Designing an antibody against a bacterial YfcL family protein

Our target is a bacterial protein of the YfcL family, or possibly one domain of it. The site is largely helical, with a hydrophobic stretch beside a cluster of mostly acidic side chains. Nothing here is measured experimentally: the structures and binding effects are all computational predictions.

Here is the target: MQIERAENLLQWLLSEEDCENDDRRFYCSYLIAHTSLAMSDSVSDSNFFSTMAQSLLETLDKDKLSDQDKTGINSLWLEACDL

And here is our starting antibody Fv: VH: QVQLQESGPGLVKPSETLSLTCTVSGGSISSSNYYWGWIRQPPGKGLEWIGSIFGKSYAYYNPSLKSRVTISVDTSKNQFSLKMNSMTAADTAVYYCARRPLYEYPGGRYGADSPFHYWGQGTLVTVSS VL: QSALTQPPSVSGAPGQRVAISCTGSSANIGAGRYVHWYQQLPRTAPKLLIYGNSNRPSGVPDRFSGSQSGTSASLVITGLQPEDEADYFCQSRDSSLRSNVFGTGTKVTVL

In silico complex, binder last:
Amino acid sequence: MQIERAENLLQWLLSEEDCENDDRRFYCSYLIAHTSLAMSDSVSDSNFFSTMAQSLLETLDKDKLSDQDKTGINSLWLEACDL
Amino acid sequence: QVQLQESGPGLVKPSETLSLTCTVSGGSISSSNYYWGWIRQPPGKGLEWIGSIFGKSYAYYNPSLKSRVTISVDTSKNQFSLKMNSMTAADTAVYYCARRPLYEYPGGRYGADSPFHYWGQGTLVTVSS
Amino acid sequence: QSALTQPPSVSGAPGQRVAISCTGSSANIGAGRYVHWYQQLPRTAPKLLIYGNSNRPSGVPDRFSGSQSGTSASLVITGLQPEDEADYFCQSRDSSLRSNVFGTGTKVTVL
């Protein structure tokens, strides 16, 4: 209701979690975890997207992901946001 | 260290509903990083995945059991539960709760294909009049 | 009913090599879905033995190894020990069922 876009985004990621591409499966699961965490702290879609943007900025840098994986996760996130 | 423990009745009458609970200790069921699952094993036979739940409401079930199974979460008790309707003798089995991570990183690089790392001890459920 | 197919039993003397096959389909192992193996000692819960086709968790001896090719996977035990007598199960994700599927199980007997 107050976070309807966030809920739709999470459901889409969950449906994509079983896709055929191995890299994309990992990127989906990574984003599902961060989306779920951001939703638990959010009272509105605006607050959710702000929290997600900050979370991804911090964790992609700190998790020692390869450049390919960082690019893949960011690309999937942009795709999810166009829903 | 995370531990899982099944509890519930050991005997269920045919056509009745099984209700099992898995109590989680050494970790939180509210964590956004795990699927919580139920798996069963008929005596002397193989393992069958029943279903798993992510968060409070995203439950996924084995298609062969989906019509009579419900998995739910009680965050206040740090538990998740299995209800299975219309029990028959074929449902006699050891029932396990288990946990798998949402993804593995670093170390592995797995999403939906992550393994079940932690298992409860199992509880035998017999369906008999 | 969908399951990965394993031989019901294999046996060997101490020190010998045994192999356990796990045969799936184009919807699971053949779709590039990873294979995990679990060891179940008598009257105990399954324990993760091999994950991601070939990786050993900490504490699993290197005499256990896994591999995958095509629609099948294999668990190999070299230097068979009496404590290896157990049931062994493979597991994979099935894309068409959107579910986890386990193998039929193999009992390893040490002679």

Numbering is sequential along each chain. Antibody residues carry the label VH or VL, and unlabelled residues belong to the target. We compare each mutant with the working design, the best so far, which at first is the starting antibody.

We begin with VH S32N and VH F54H. VH Ser32 grazes Ala33 and Ser36, while VH Phe54, in CDR-H2, rests on Leu14, Ile32 and Ser36. Predicted affinity is lower. The asparagine reaches Leu37, but the histidine touches Ala33 instead of the old patch, and hydrogen bonds to Glu17 and Ser29 disappear. A polar ring probably suits that greasy surface less well.

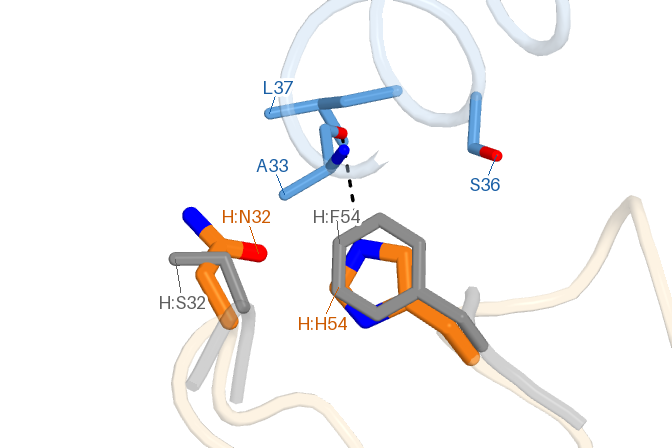
VH F54H and VH S32N near Ala33, Ser36 and Leu37, with the old binder overlaid on the new pose; old side chains are gray, new ones orange and target residues blue. Dashes in these pictures mark polar contacts in a single prediction; some don't hold up in repeat predictions, and the text doesn't count them.

Next come VH Y58T and VL Y34H. VH Tyr58 lies against Leu10, Gln11 and Leu14, and VL Tyr34 hydrogen-bonds to Asp22. The pair is predicted to diminish binding. Threonine keeps the leucines and bonds to Ser36 but gives up Gln11, while histidine hardly reaches Asp22. Both replacements may simply be too short.

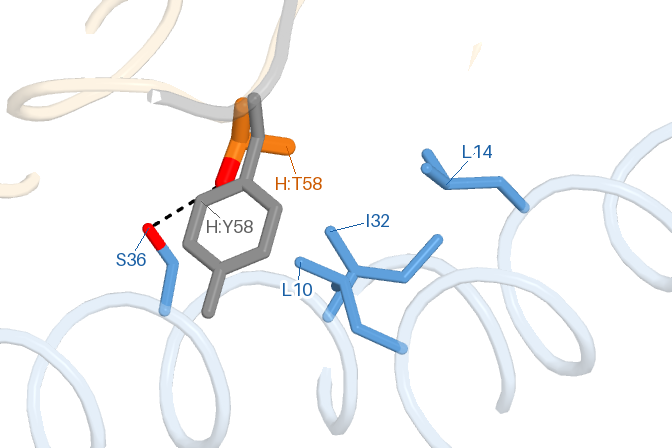
VH Y58T near Leu10, Leu14, Ile32 and Ser36, with the old binder overlaid on the new pose.

Now take VL Y34L with VL R93S, changing that same partner of Asp22 and an arginine that forms a salt bridge with Asp18. Predicted affinity is much lower, and no reliable pose emerges. Leucine cannot hydrogen-bond through its side chain and serine has no charge, so the acidic patch likely loses its support.

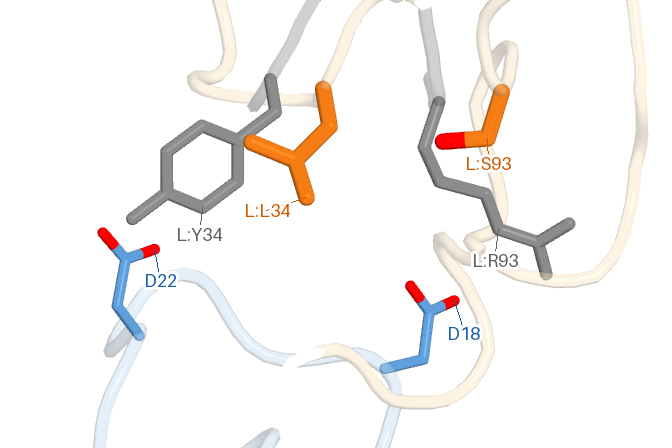
VL Y34L and VL R93S with Asp18 and Asp22.

Consider VH Y60F and VL G32V. VH Tyr60 only brushes Leu14, as VL Gly32 does Arg25. Predicted affinity is higher, and both edits enter the working design. Phenylalanine settles against Leu14, and the valine's backbone hydrogen-bonds to Arg25. Shedding a hydroxyl beside a leucine plausibly improves hydrophobic packing, though either edit could be responsible.

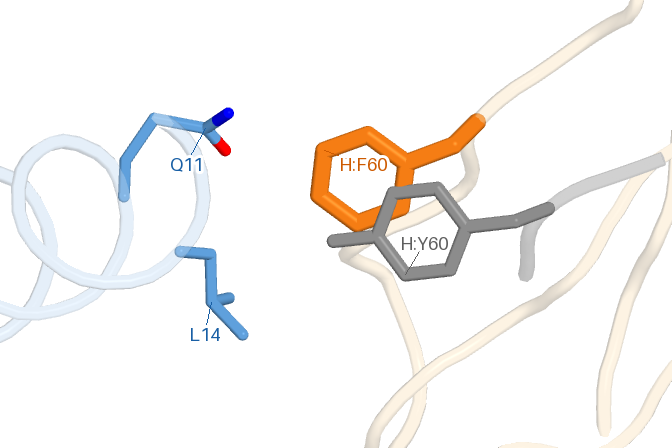
VH Y60F with Gln11 and Leu14.

We turn to VH R109I and VL R98G. VH Arg109, in CDR-H3, forms salt bridges with Asp23 and Asp69 and leans on Asp22 and Phe26. VL Arg98 pairs with Asp18 and hydrogen-bonds to Ser15. These edits are predicted to diminish binding sharply, leaving the pose uncertain. Removing positive charge opposite those aspartates is the likely cost.

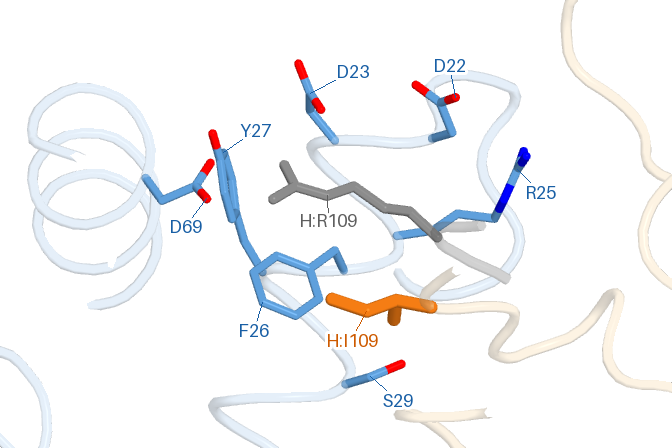
VH R109I placed on the earlier pose, near Asp22, Asp23, Phe26 and Asp69.

The next mutant carries VH Y35F and VH A112T. VH Tyr35, in CDR-H1, touches Leu14 and hydrogen-bonds to Glu17. VH Ala112 bonds to Glu17 backbone to backbone and contacts Asp18. Predicted affinity is far lower, with no dependable pose. Phenylalanine lacks the hydroxyl that holds Glu17, a reasonable explanation, although the threonine may contribute.

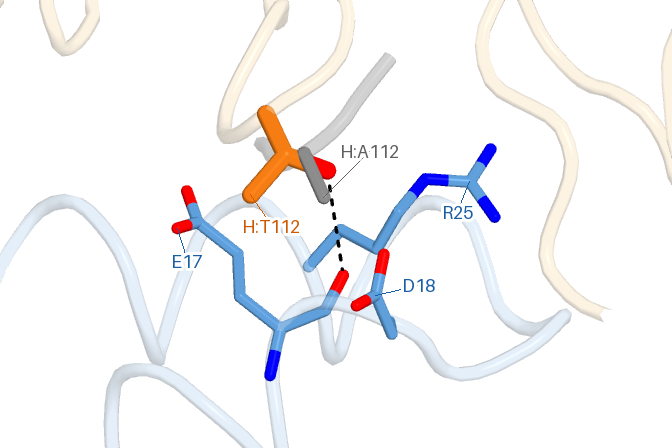
VH A112T with Glu17, Asp18 and Arg25.

What about VH F54N and VL S95H? VH Phe54 now covers Leu10, Leu14, Ile32 and Ser36, and VL Ser95 hydrogen-bonds to Glu20. Predicted affinity comes out lower, and the pose shifts. Asparagine bonds to Ser36 and touches Leu37, histidine moves to Asp18, and VH Lys56 gains a salt bridge with Asp41. But VH Tyr35 lets go of Glu17. The new polar contacts apparently cannot make up for the lost anchoring.

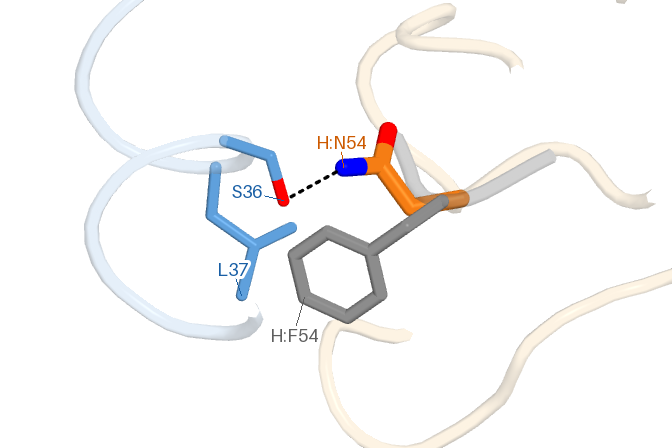
VH F54N near Ser36 and Leu37, with the old binder overlaid on the new pose.

Now we pair VH G111Y with VL R98Y. VH Gly111 skims Glu17, Arg25 and Ser29, and VL Arg98 holds Ser15 and Asp18. The result is a much lower predicted affinity. VH Tyr111 merely grazes Ser29, and VL Tyr98 rests on Asp18 without a salt bridge. Neighboring CDR-H3 contacts vanish too, suggesting that added bulk disturbs the loop.

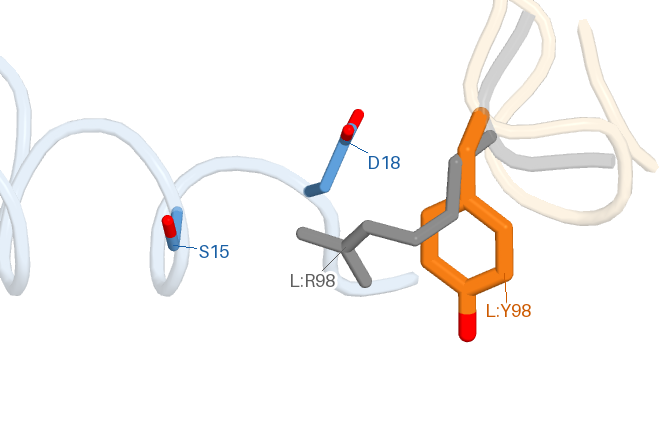
VL R98Y with Ser15 and Asp18.

Then we have VH Y103K and VL S95F. VH Tyr103 lies across Phe26, Ser29 and Tyr30, while VL Ser95 bonds to Glu20. Together they are predicted to diminish binding greatly. Lysine touches Tyr30 and Ala33 but leaves Phe26, and phenylalanine meets Glu20 without a hydrogen bond. A flexible, charged chain is probably a poor substitute for a ring on this aromatic surface.

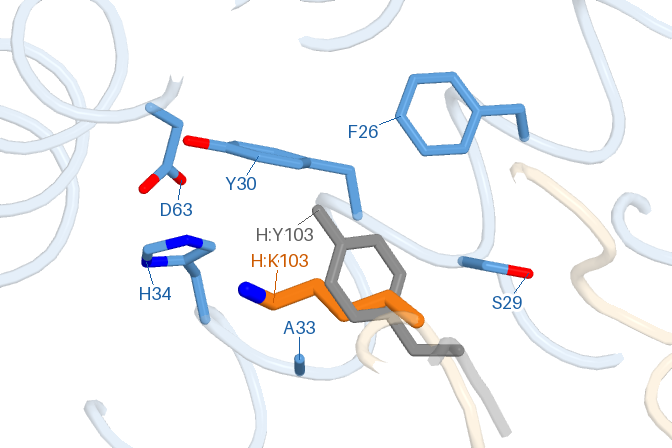
VH Y103K near Phe26, Ser29, Tyr30 and Ala33.

In VH F60L with VL S95M, we change the ring on Leu14 and, again, the serine bonded to Glu20. Predicted affinity is far lower. Leucine makes no lasting target contact, methionine lies against Cys19 and Glu20 without the bond, and VH Leu102 loses Ser29. Reaching Leu14 may take the length of a ring.

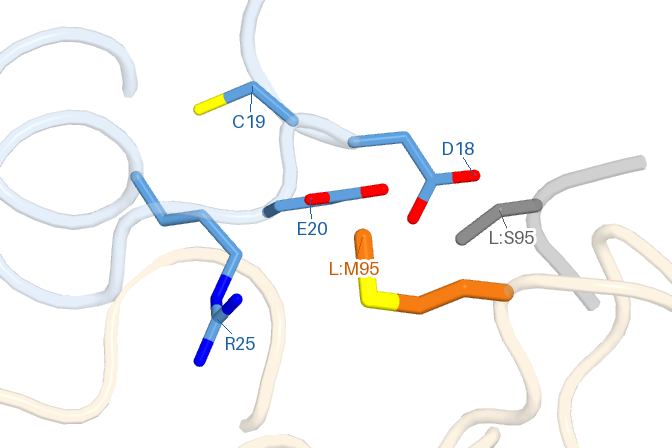
VL S95M near Asp18, Cys19, Glu20 and Arg25.

VH Y58F and VH Y103F each remove a hydroxyl, from the ring on Leu10, Gln11 and Leu14 and from the ring on Phe26, Ser29 and Tyr30. Here predicted affinity is much lower. Both phenylalanines keep those partners, yet backbone hydrogen bonds to Glu17 and Ser15 are lost elsewhere. The local contacts do not explain this result.

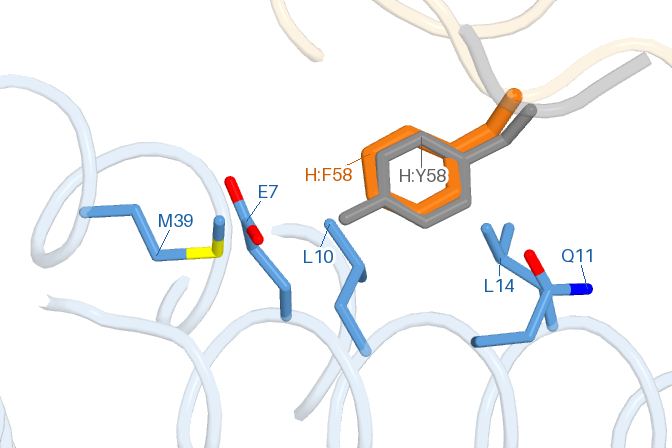
VH Y58F near Leu10, Gln11 and Leu14.

Take VH Y35S with VH G111I. The tyrosine holds Leu14 and Glu17, and the glycine sits lightly by Glu17, Arg25 and Ser29. This combination is predicted to diminish binding severely, and no trustworthy pose is found. Serine's hydroxyl probably falls short of Glu17, and isoleucine may crowd the loop.

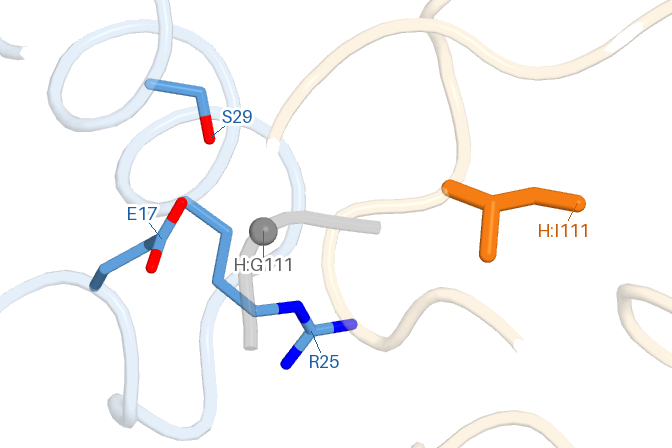
VH G111I placed on the earlier pose, near Glu17, Arg25 and Ser29.

Next are VH N33L and VH A112V. VH Asn33 has no regular target partner, while VH Ala112 has its backbone bond to Glu17 and touches Asp18. The edits are predicted to boost binding, so both join the working design. Leucine just grazes Ala33, and valine packs against Glu17 and Asp18 without the backbone bond. VH Ser32 now rests on Ser36 and Leu37, though some packing elsewhere is lost. A snugger local fit may explain the gain, but we cannot assign it to either edit.

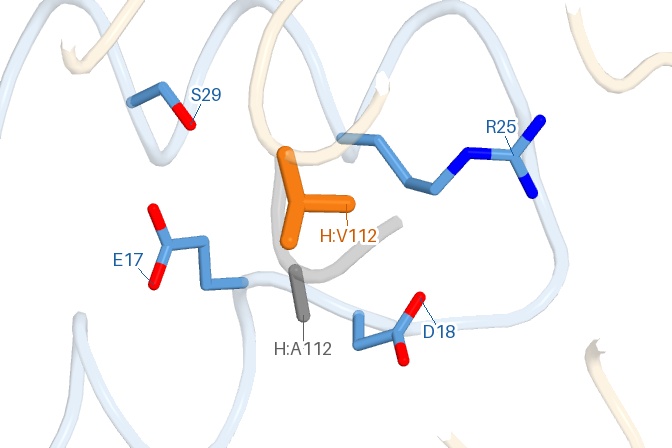
VH A112V with Glu17, Asp18, Arg25 and Ser29.

From there we try VH Y103I and VH G111K. VH Tyr103 now spans Phe26, Ser29, Tyr30 and Ala33, and VH Gly111 brushes Arg25, Phe26 and Ser29. Predicted affinity is much lower, with the pose unresolved. Isoleucine lacks the ring's broad face, and lysine may bring unwelcome bulk and positive charge near Arg25.

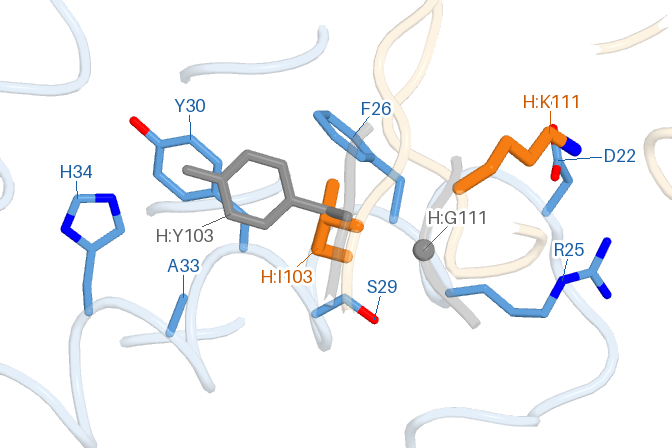
VH Y103I and VH G111K placed on the earlier pose, near Arg25, Phe26, Ser29 and Tyr30.

Another mutant combines VH Y105D with VH G111V, at that same glycine. VH Tyr105 contacts Phe26, Asp63 and Leu65 and hydrogen-bonds to the backbone of Asp63 and Lys64. The change is predicted to diminish binding steeply, and no convincing pose remains. Aspartate would likely forfeit the packing and repel Asp63, while valine again fills the glycine's space.

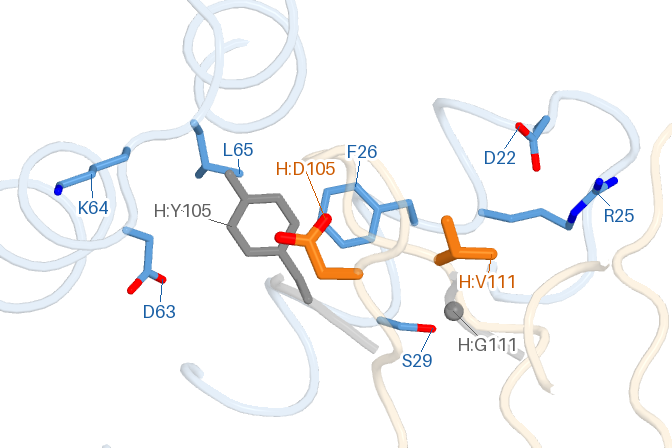
VH Y105D and VH G111V placed on the earlier pose, near Phe26, Asp63, Lys64 and Leu65.

Now consider VH Y35I and VH R100Q. VH Tyr35 bonds to and packs against Glu17, which VH Arg100 only just touches. Predicted affinity is far lower, without a credible pose. Isoleucine cannot supply that hydrogen bond, and glutamine removes a nearby positive charge, so Glu17 is probably left poorly matched.

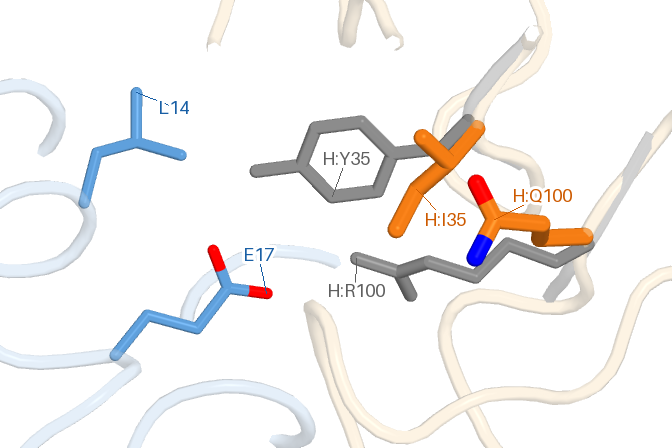
VH Y35I and VH R100Q placed on the earlier pose, near Leu14 and Glu17.

The best design overall therefore carries VH N33L, VH Y60F, VH A112V and VL G32V. Its predicted affinity is much higher than the starting antibody's, and its interface is modelled with confidence.

Here is its sequence: VH: QVQLQESGPGLVKPSETLSLTCTVSGGSISSSLYYWGWIRQPPGKGLEWIGSIFGKSYAFYNPSLKSRVTISVDTSKNQFSLKMNSMTAADTAVYYCARRPLYEYPGGRYGVDSPFHYWGQGTLVTVSS VL: QSALTQPPSVSGAPGQRVAISCTGSSANIGAVRYVHWYQQLPRTAPKLLIYGNSNRPSGVPDRFSGSQSGTSASLVITGLQPEDEADYFCQSRDSSLRSNVFGTGTKVTVL

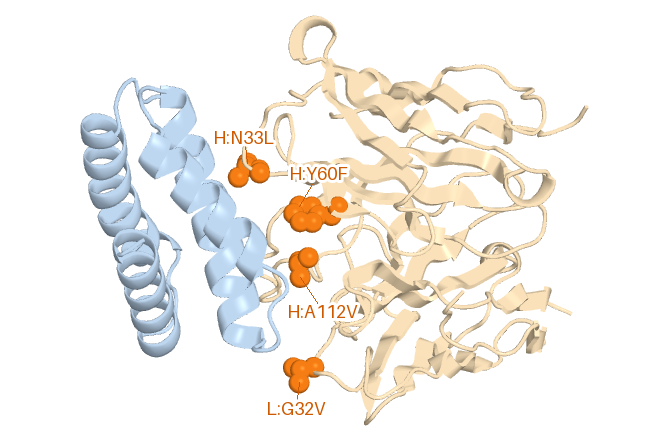
The whole final complex, with the target pale blue, the binder pale orange and the side chains that differ from the start as orange spheres.

So what does this target want? Because the edits come in pairs, each position's role is an inference. The predictions favor aromatic rings at VH 54, 58 and 60 over the surface around Leu10, Leu14 and Ile32, and tyrosines at VH 103 and 105 against Phe26. They favor tyrosines at VH 35 and VL 34, hydrogen-bonding to Glu17 and Asp22, and a serine at VL 95 by Glu20. They also favor keeping the charged partners: VH Arg109 for Asp23 and Asp69, VL Arg93 and VL Arg98 near Asp18, and VH Asp113 for Arg25.

The predicted gains come from modest hydrophobic edits at lightly engaged positions: leucine at VH 33, phenylalanine at VH 60, and valine at VH 112 and VL 32. The predictions argue against enlarging VH Gly111, shrinking the contact rings, removing arginines that face acidic residues, or assuming that a tyrosine can always spare its hydroxyl.